Mutating a minibinder against a MarR family regulator

The target is a MarR family transcriptional regulator from Bacillaceae.

Target sequence: MDRYFLSLTERLSLEEIEILNSLTSNEASNRFSARTKKEVQEESKLSEAKFRKILYRLEAMNFIEIVSGSKEHLMFVTEYGQNAIHTIYERRNA

Starting binder: SDAEYPAAKLQKLVDKLKIPPEKLEDSERLVIRRAKKYEREYRENPEDFDDPEGVSRMLGVFDELVEEIQEQQ

Co-folded model of the target and the binder:
């Protein structure tokens, strides 16, 4: 089992988890189903500053990807981000 | 700019990692690879990065993640 991955998931904040869970639940899991950053921020009810900070961490961990759309940036949860959410829910149910 | 110092620090940190790739876990290799790529892209094409605070923050996150990988060895 990948111990470093587990360490990363344990250090996710509640807000980071909520964003990953939202993307996973909406099946925003690839570039064709990606959601706009504006949409995700509005749904999260987070300030622009806090939202940006969260995205930097999630992107660095490879739990999300951000891609350029024609008019705005889009974001989606990666397979690693989906696995992170599943791991978290397994721990909560254990 | 403010991002140049974190980029130089991150490059030195990644260069000091002497762990053979086959000994790293998949998530560790991925983080290291992404950190190297991000630092290189910023260093070689800074004009493609239009948010200096965002760059500085991202480099700082990679620095923290790479340091954690070192500590676990």
């Amino acid at each position: 089992m990948d111990r470093y991955f587990l360490s990363l998931t344990e250090r996710l904040s509640l807000e980071e988890i909520e964003i990953l869970n939202s993307l996973t639940s909406n099946e925003a899991s690839n570039r064709f189903s990606a959601r706009t950053k504006k949409e995700v921020q509005e749904e999260s009810k987070l300030s622009e500053a806090k939202f940006r900070k969260i995205l930097y961490r999630l992107e660095a961990m490879n739990f999300i990807e951000i891609v350029s759309g024609s008019k705005e940036h889009l974001m989606f949860v990666t397979e690693y981000g989906q696995n992170a959410i599943h791991t978290i829910y397994e721990r909560r149910n254990a | 700019s403010d991002a140049e110092y974190p980029a130089a620090k991150l490059q030195k940190l990644v260069d000091k990692l002497k762990i053979p790739p086959e000994k790293l876990e998949d998530s560790e290799r991925l983080v290291i690879r992404r950190a190297k790529k991000y630092e290189r892209e910023y260093r070689e094409n800074p004009e493609d990065f239009d948010d200096p605070e965002g760059v500085s923050r991202m480099l700082g996150v990679f620095d923290e993640l790479v340091e954690e990988i070192q500590e676990q060895q």

Every structure and effect reported here comes from computer prediction rather than measurement.

Problem: The starting binder is the first reference, the best design so far. Its Leu30 rests against target Asn62 and Tyr80, and its Phe62 against target Ala60. Would Leu30→Lys + Phe62→Arg be predicted to help or hurt the interaction?

Solution: Hurt, badly. The variant has no reliable placement on the target. Both mutations put a charge where a hydrophobic side chain packs, a plausible cause, though their effects cannot be separated.

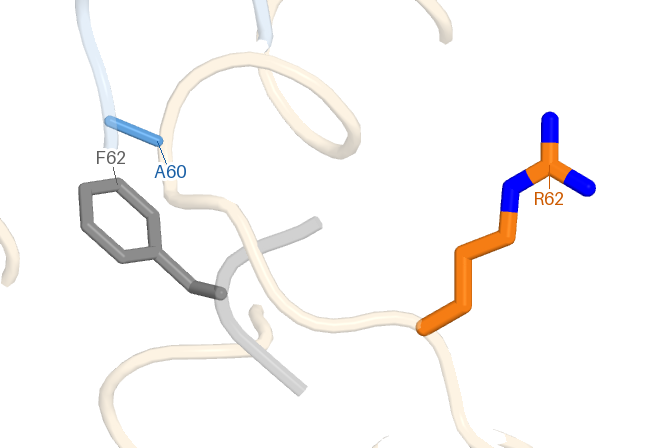
Phe62→Arg near target Ala60, overlaid on the reference pose, with the old side chain gray, the new one orange and target residues blue. The close-ups each come from a single predicted structure, whose polar contacts are dashed; some don't hold up in repeat predictions, and the text doesn't count them.

Problem: Binder Gly54, in the third helix, only grazes target Tyr56. In what direction, if any, would Gly54→Val move predicted binding?

Solution: Sharply downward. The modelled complex becomes too uncertain to read. There may be no room for a branched side chain this near Tyr56, so a residue with little contact can still matter by being small.

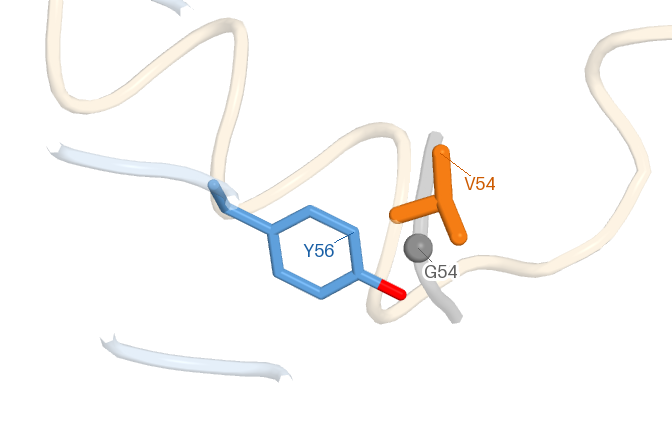
Gly54→Val near target Tyr56, overlaid on the reference pose.

Problem: Binder Glu25, in a loop, lies against target Asp2 and Arg3 and hydrogen-bonds to the backbone of Arg3 and Tyr4. Binder Leu65, in the third helix, contacts target Tyr4, Ala60 and Met61. Does Glu25→Ala + Leu65→Phe improve predicted recognition of the target?

Solution: No, it worsens. Phe65 reaches target Leu8 and keeps Ala60 and Met61, but loses the hydrogen bond to Tyr4. Ala25 touches only Asp2. The lost hydrogen bonds may outweigh both the added packing and the removal of a negative charge beside Asp2.

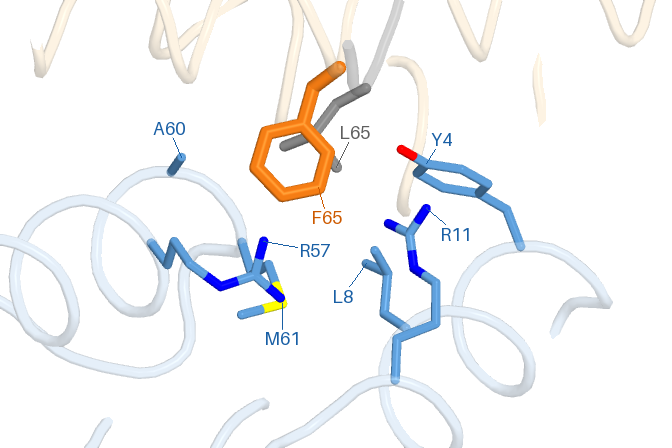
Leu65→Phe among target Tyr4, Leu8, Ala60 and Met61.

Problem: Binder Glu28, in the second helix, leans on target Tyr4, while binder Val61 sits against target Arg57 and Ala60. Is Glu28→Ser + Val61→Asp expected to help or hurt?

Solution: Hurt, severely, leaving no trustworthy pose. Aspartate might pair with an arginine, but burying its charge beside Ala60 is probably costly. Serine also offers Tyr4 less surface, so either mutation could be responsible.

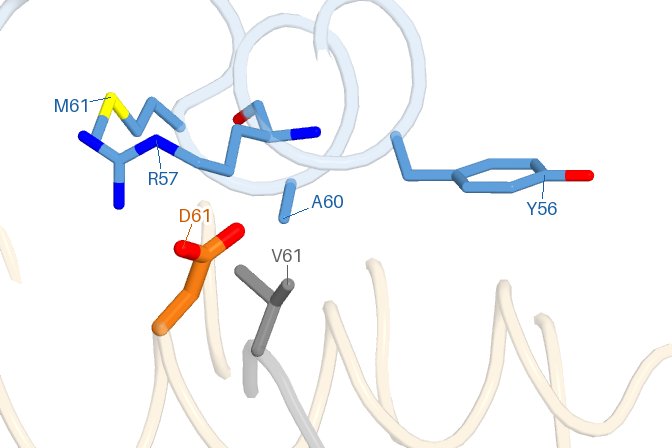
Val61→Asp near target Arg57 and Ala60, overlaid on the reference pose.

Problem: Which way, if any, would Glu28→His alone move predicted binding, given that binder residue's contact with target Tyr4?

Solution: Far downward, with no dependable docking. Histidine can stack with tyrosine in principle, but neither it nor serine reproduces glutamate's flexible reach and negative charge, one of which may be needed here.

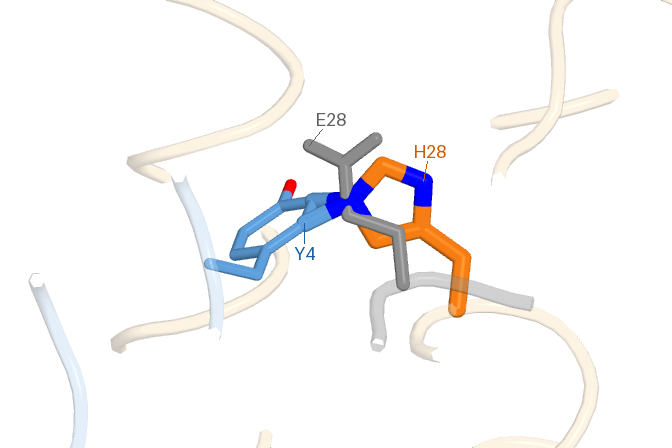
Glu28→His beside target Tyr4.

Problem: Binder Glu25 bonds to the backbone of target Arg3 and Tyr4 while lying near the like-charged Asp2. Does Glu25→Ser improve modelled recognition?

Solution: No, it worsens greatly, and the binder's position becomes uncertain. Like alanine, serine is probably too short to make those hydrogen bonds. Why the alanine-containing variant keeps a pose and this one does not is unclear.

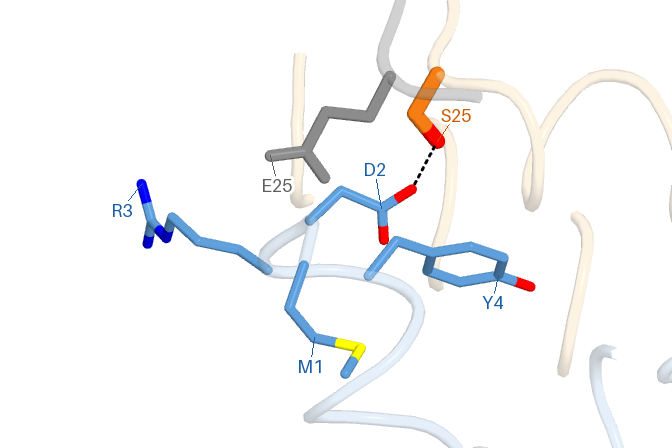
Glu25→Ser beside target Met1, Asp2, Arg3 and Tyr4.

Problem: Binder Phe62 and Leu65 both press on target Ala60, and Leu65 also meets Met61 and Tyr4. Would Phe62→Ile + Leu65→Tyr help or hurt the predicted interaction?

Solution: Hurt, by a wide margin. No convincing complex emerges. Both replacements are largely hydrophobic, which suggests that this patch is sensitive to shape, or to the tyrosine's hydroxyl.

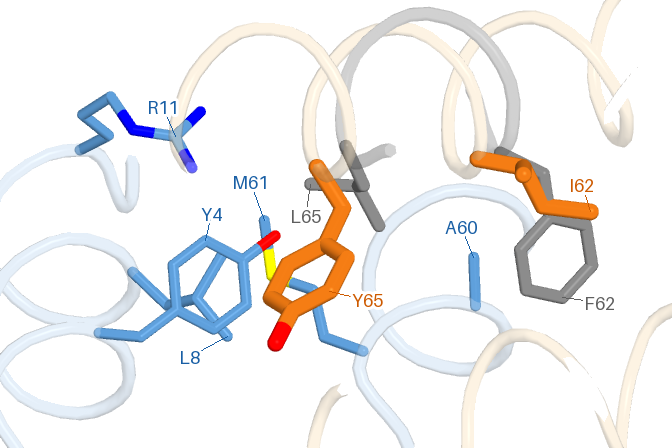
Phe62→Ile + Leu65→Tyr near target Tyr4, Ala60 and Met61, overlaid on the reference pose.

Problem: Binder Val31, in the second helix, brushes target Tyr4 and Ala60. In what direction, if any, would Val31→Pro shift computed binding?

Solution: Steeply downward, without a credible pose. Proline lacks the backbone hydrogen a helix needs, and it likely distorts the segment carrying binder residues 27, 28, 30 and 34.

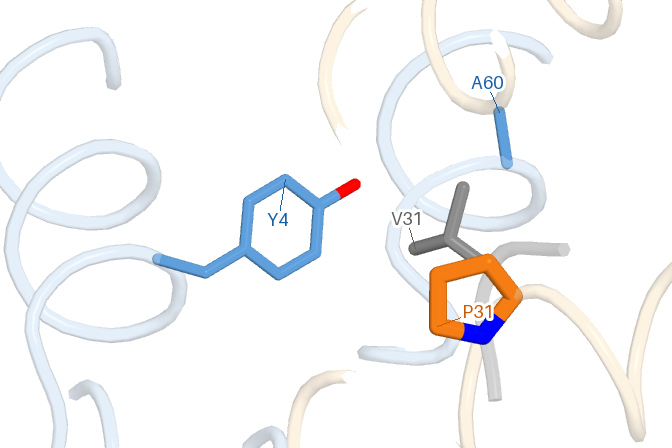
Val31→Pro near target Tyr4 and Ala60.

Problem: Binder Gln72, at the end of the third helix, makes glancing contact with target Tyr4 and Ser7. Does Gln72→Arg confer better predicted recognition?

Solution: Yes, recognition improves, and this variant becomes the reference. Arg72 itself only skims target Arg3. Elsewhere, binder Arg34 gains packing on target Ala60 and a salt bridge to target Glu65, while some contacts with target Tyr56 and Glu59 disappear. The benefit may be indirect, as Arg72's own contacts do not explain it.

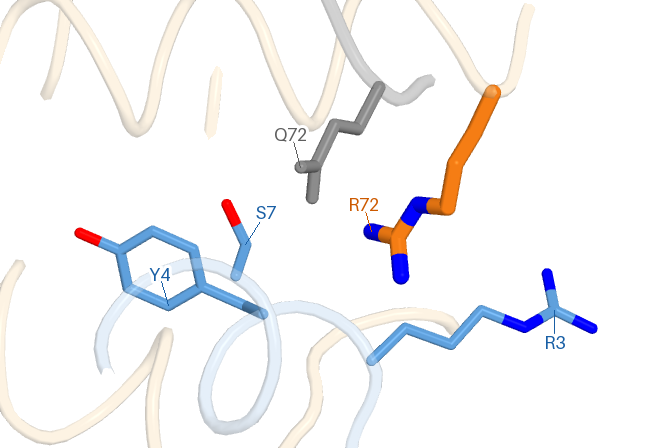
Gln72→Arg near target Arg3, Tyr4 and Ser7.

Problem: Binder Leu30 now touches target Tyr80 and hydrogen-bonds through its backbone to target Asn62. Binder Arg57, in the third helix, lies against target Lys53 and Arg57. Would Leu30→Ile + Arg57→Gln be expected to help or hurt?

Solution: Help, greatly, and both mutations enter the reference. Ile30 packs against Asn62 and Tyr80. Gln57 touches the same two basic residues without a positive charge of its own. Relief of that repulsion is a likely contributor, although neither mutation is tested alone.

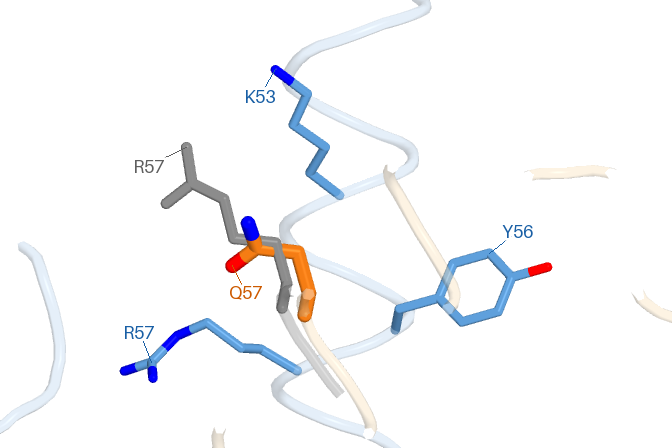
Binder Arg57→Gln beside target Lys53, Tyr56 and Arg57.

Problem: In the new reference, binder Glu64 forms a salt bridge with target Arg11, and binder Leu65 rests on target Tyr4. Which way, if any, would Glu64→Ala + Leu65→Ile move predicted binding?

Solution: Strongly downward, and the binder no longer docks reliably. Alanine cannot form the salt bridge, and isoleucine's branch near the backbone may fit poorly. Either could account for the drop.

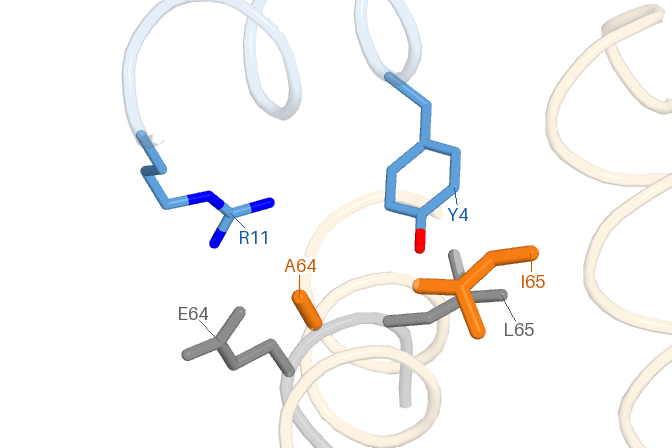
Glu64→Ala + Leu65→Ile near target Tyr4 and Arg11.

Problem: Binder Gln57 contacts target Lys53 and Arg57, and binder Glu64 pairs with target Arg11. Does Gln57→Asp + Glu64→Tyr improve computed recognition?

Solution: No, it worsens markedly. Asp57 makes a salt bridge with Lys53, and Tyr64 lies against target Tyr4, Ser7 and Arg11, hydrogen-bonding to Ser7. However, the salt bridge to Arg11 is gone, and binder Glu68 loses contact with Tyr4. Both variants lacking Glu64 fare badly, hinting that its charge matters, though each carries a second mutation.

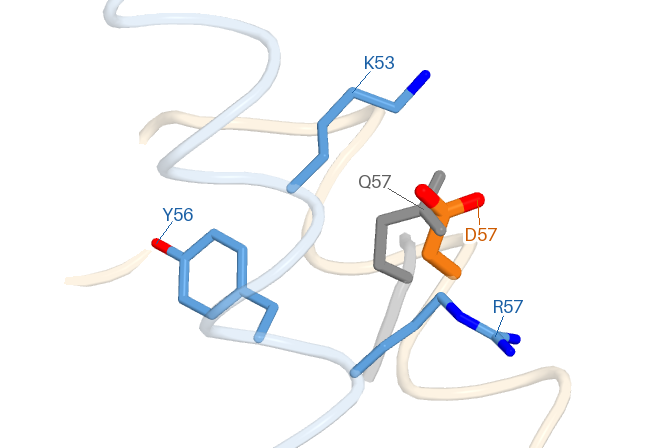
Binder Gln57→Asp beside target Lys53, Tyr56 and Arg57.

Problem: Binder Asp51, in a loop, touches target Tyr56 and forms a salt bridge with target Arg52. Binder Val61 nestles against target Arg57, Ala60 and Met61. Is Asp51→Glu + Val61→Arg predicted to help or hurt?

Solution: Hurt, heavily. Glu51 has no lasting target contact, Arg61 keeps only target Arg57, and binder Val31 loses Tyr4 and Met61. With charges of either sign appearing in poor variants, position 61 probably suits a compact nonpolar residue, though the loss at position 51 may contribute.

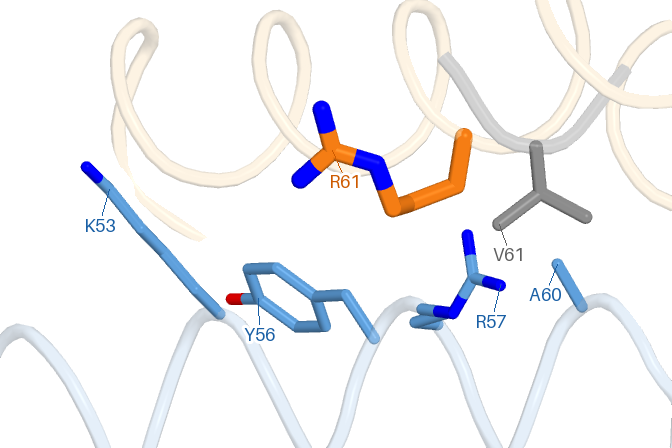
Val61→Arg near target Arg57 and Ala60, with the reference binder overlaid on the variant's pose.

Problem: Binder Pro6, in the first helix, has no consistent contact with the target, while binder Met58 lies on target Ala60. In what direction, if any, would Pro6→Phe + Met58→Arg move modelled binding?

Solution: Downward. Phe6 also stays off the target. Arg58 trades Ala60 for packing on target Tyr56 and a salt bridge to target Glu59, and binder Val31 loses Tyr4 and Met61. The new charge pair may not repay the lost nonpolar contacts, but an effect of Phe6 on the fold cannot be excluded.

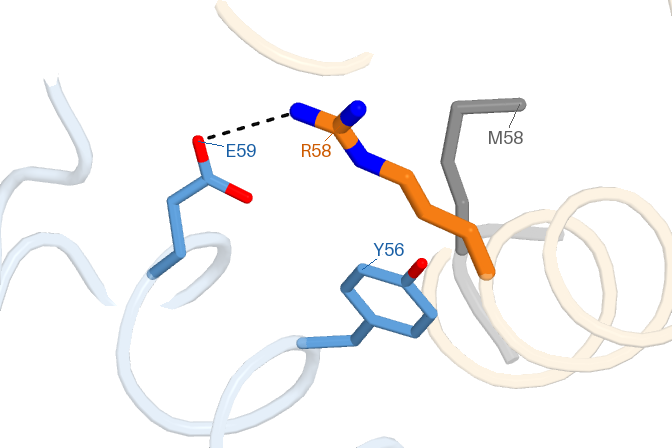
Met58→Arg near target Tyr56 and Glu59, with the reference binder overlaid on the variant's pose.

Problem: Binder Asp51 lies against target Arg52 and Tyr56, pairing its charge with the arginine. Does Asp51→Thr improve predicted recognition?

Solution: No, it worsens. Thr51 touches both residues but cannot make the salt bridge, the likely reason for the decline. Since glutamate also loses that bridge in its variant, length may matter along with charge.

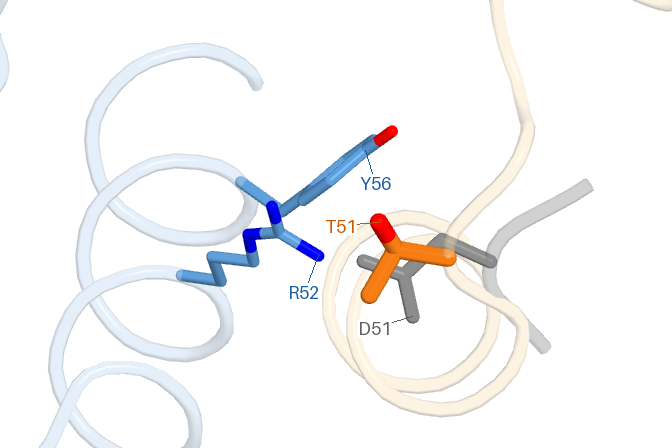
Asp51→Thr beside target Arg52 and Tyr56.

Problem: Binder Arg34, in the second helix, hydrogen-bonds to target Asn62 and the backbone of target Glu59, and forms a salt bridge with Glu59. Binder Leu65 rests on target Tyr4. Would Arg34→Ile + Leu65→Lys help or hurt the computed interaction?

Solution: Hurt, substantially. Ile34 retains only packing on Asn62. Lys65 still meets Tyr4, but binder Glu25 loses contacts with target Asp2 and Arg3. Binder Lys37 picks up a salt bridge to Glu59, apparently too little to compensate. The missing hydrogen bonds and the charge at position 65 are both plausible causes.

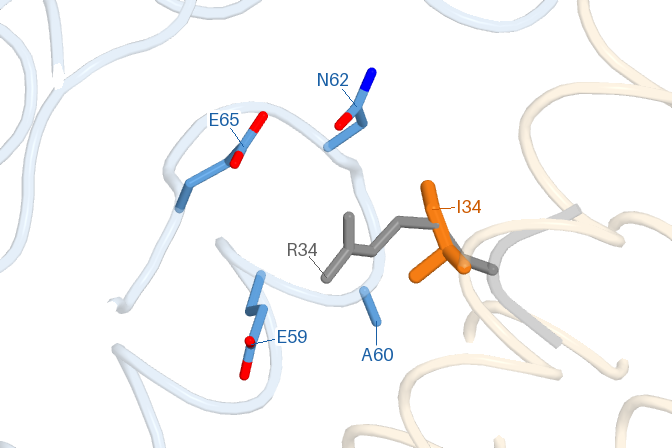
Arg34→Ile near target Glu59, Ala60 and Asn62.

Problem: Binder Arg34 makes polar contacts with target Glu59 and Asn62, whereas binder Leu59, in the third helix, has no stable target contact. Which way, if any, would Arg34→Gln + Leu59→Ile move predicted binding?

Solution: Upward, and both mutations are carried forward. Gln34 gives up the salt bridge and the hydrogen bond to Asn62, but keeps the bond to the Glu59 backbone, which isoleucine cannot make, and packs against target Ala60 and Asn62. That backbone bond may matter more than charge. Ile59 stays off the target, yet could contribute through the binder's own packing.

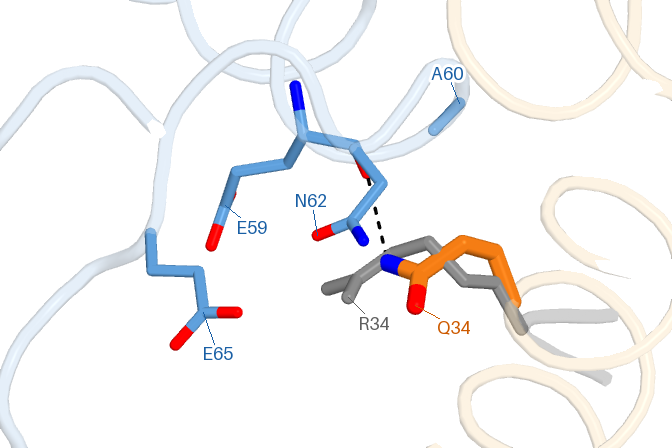
Arg34→Gln near target Glu59, Ala60 and Asn62.

This variant is the best overall, carrying Leu30→Ile + Arg34→Gln + Arg57→Gln + Leu59→Ile + Gln72→Arg. Its interface is modelled with confidence, and its predicted binding is far better than the starting binder's.

Final binder: SDAEYPAAKLQKLVDKLKIPPEKLEDSERIVIRQAKKYEREYRENPEDFDDPEGVSQMIGVFDELVEEIQERQ

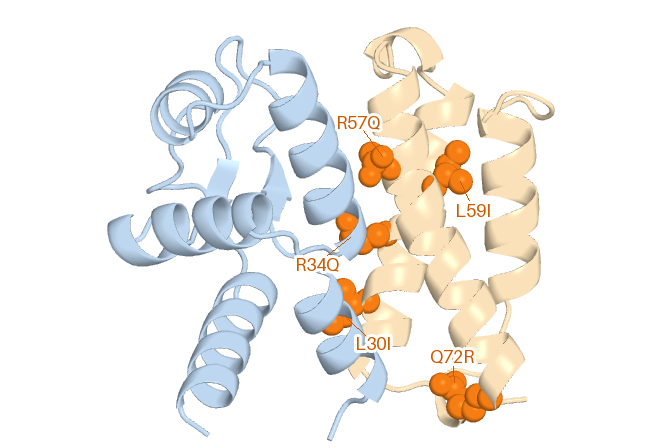
The final complex, with the target pale blue, the binder pale orange and side chains that differ from the start as orange spheres.

For this target, the predictions favor a nonpolar center. Binder Val31, Met58, Val61, Phe62 and Leu65 cover target Tyr4, Ala60 and Met61, with Ile30 against target Asn62 and Tyr80. Around that center they favor precise polar contacts: binder Glu25 and Ser27 bond to the target's N-terminal backbone, Glu28 rests on target Tyr4, and Gln34 bonds to the backbone of target Glu59.

Facing the target's basic residues, the favored binder side chains are acidic or neutral: Asp51 at Arg52, Glu53 at Lys53, Glu64 and Glu68 at Arg11, and Gln57 beside Lys53 and Arg57. Arginine is preferred to glutamine at binder position 72, for unclear reasons.

The predictions argue against shortening binder Glu25, replacing Glu28, adding bulk at Gly54, putting proline in the second helix and removing the salt bridges to target Arg52 or Arg11. They also disfavor charging or reshaping the nonpolar center, though that evidence comes from paired mutations.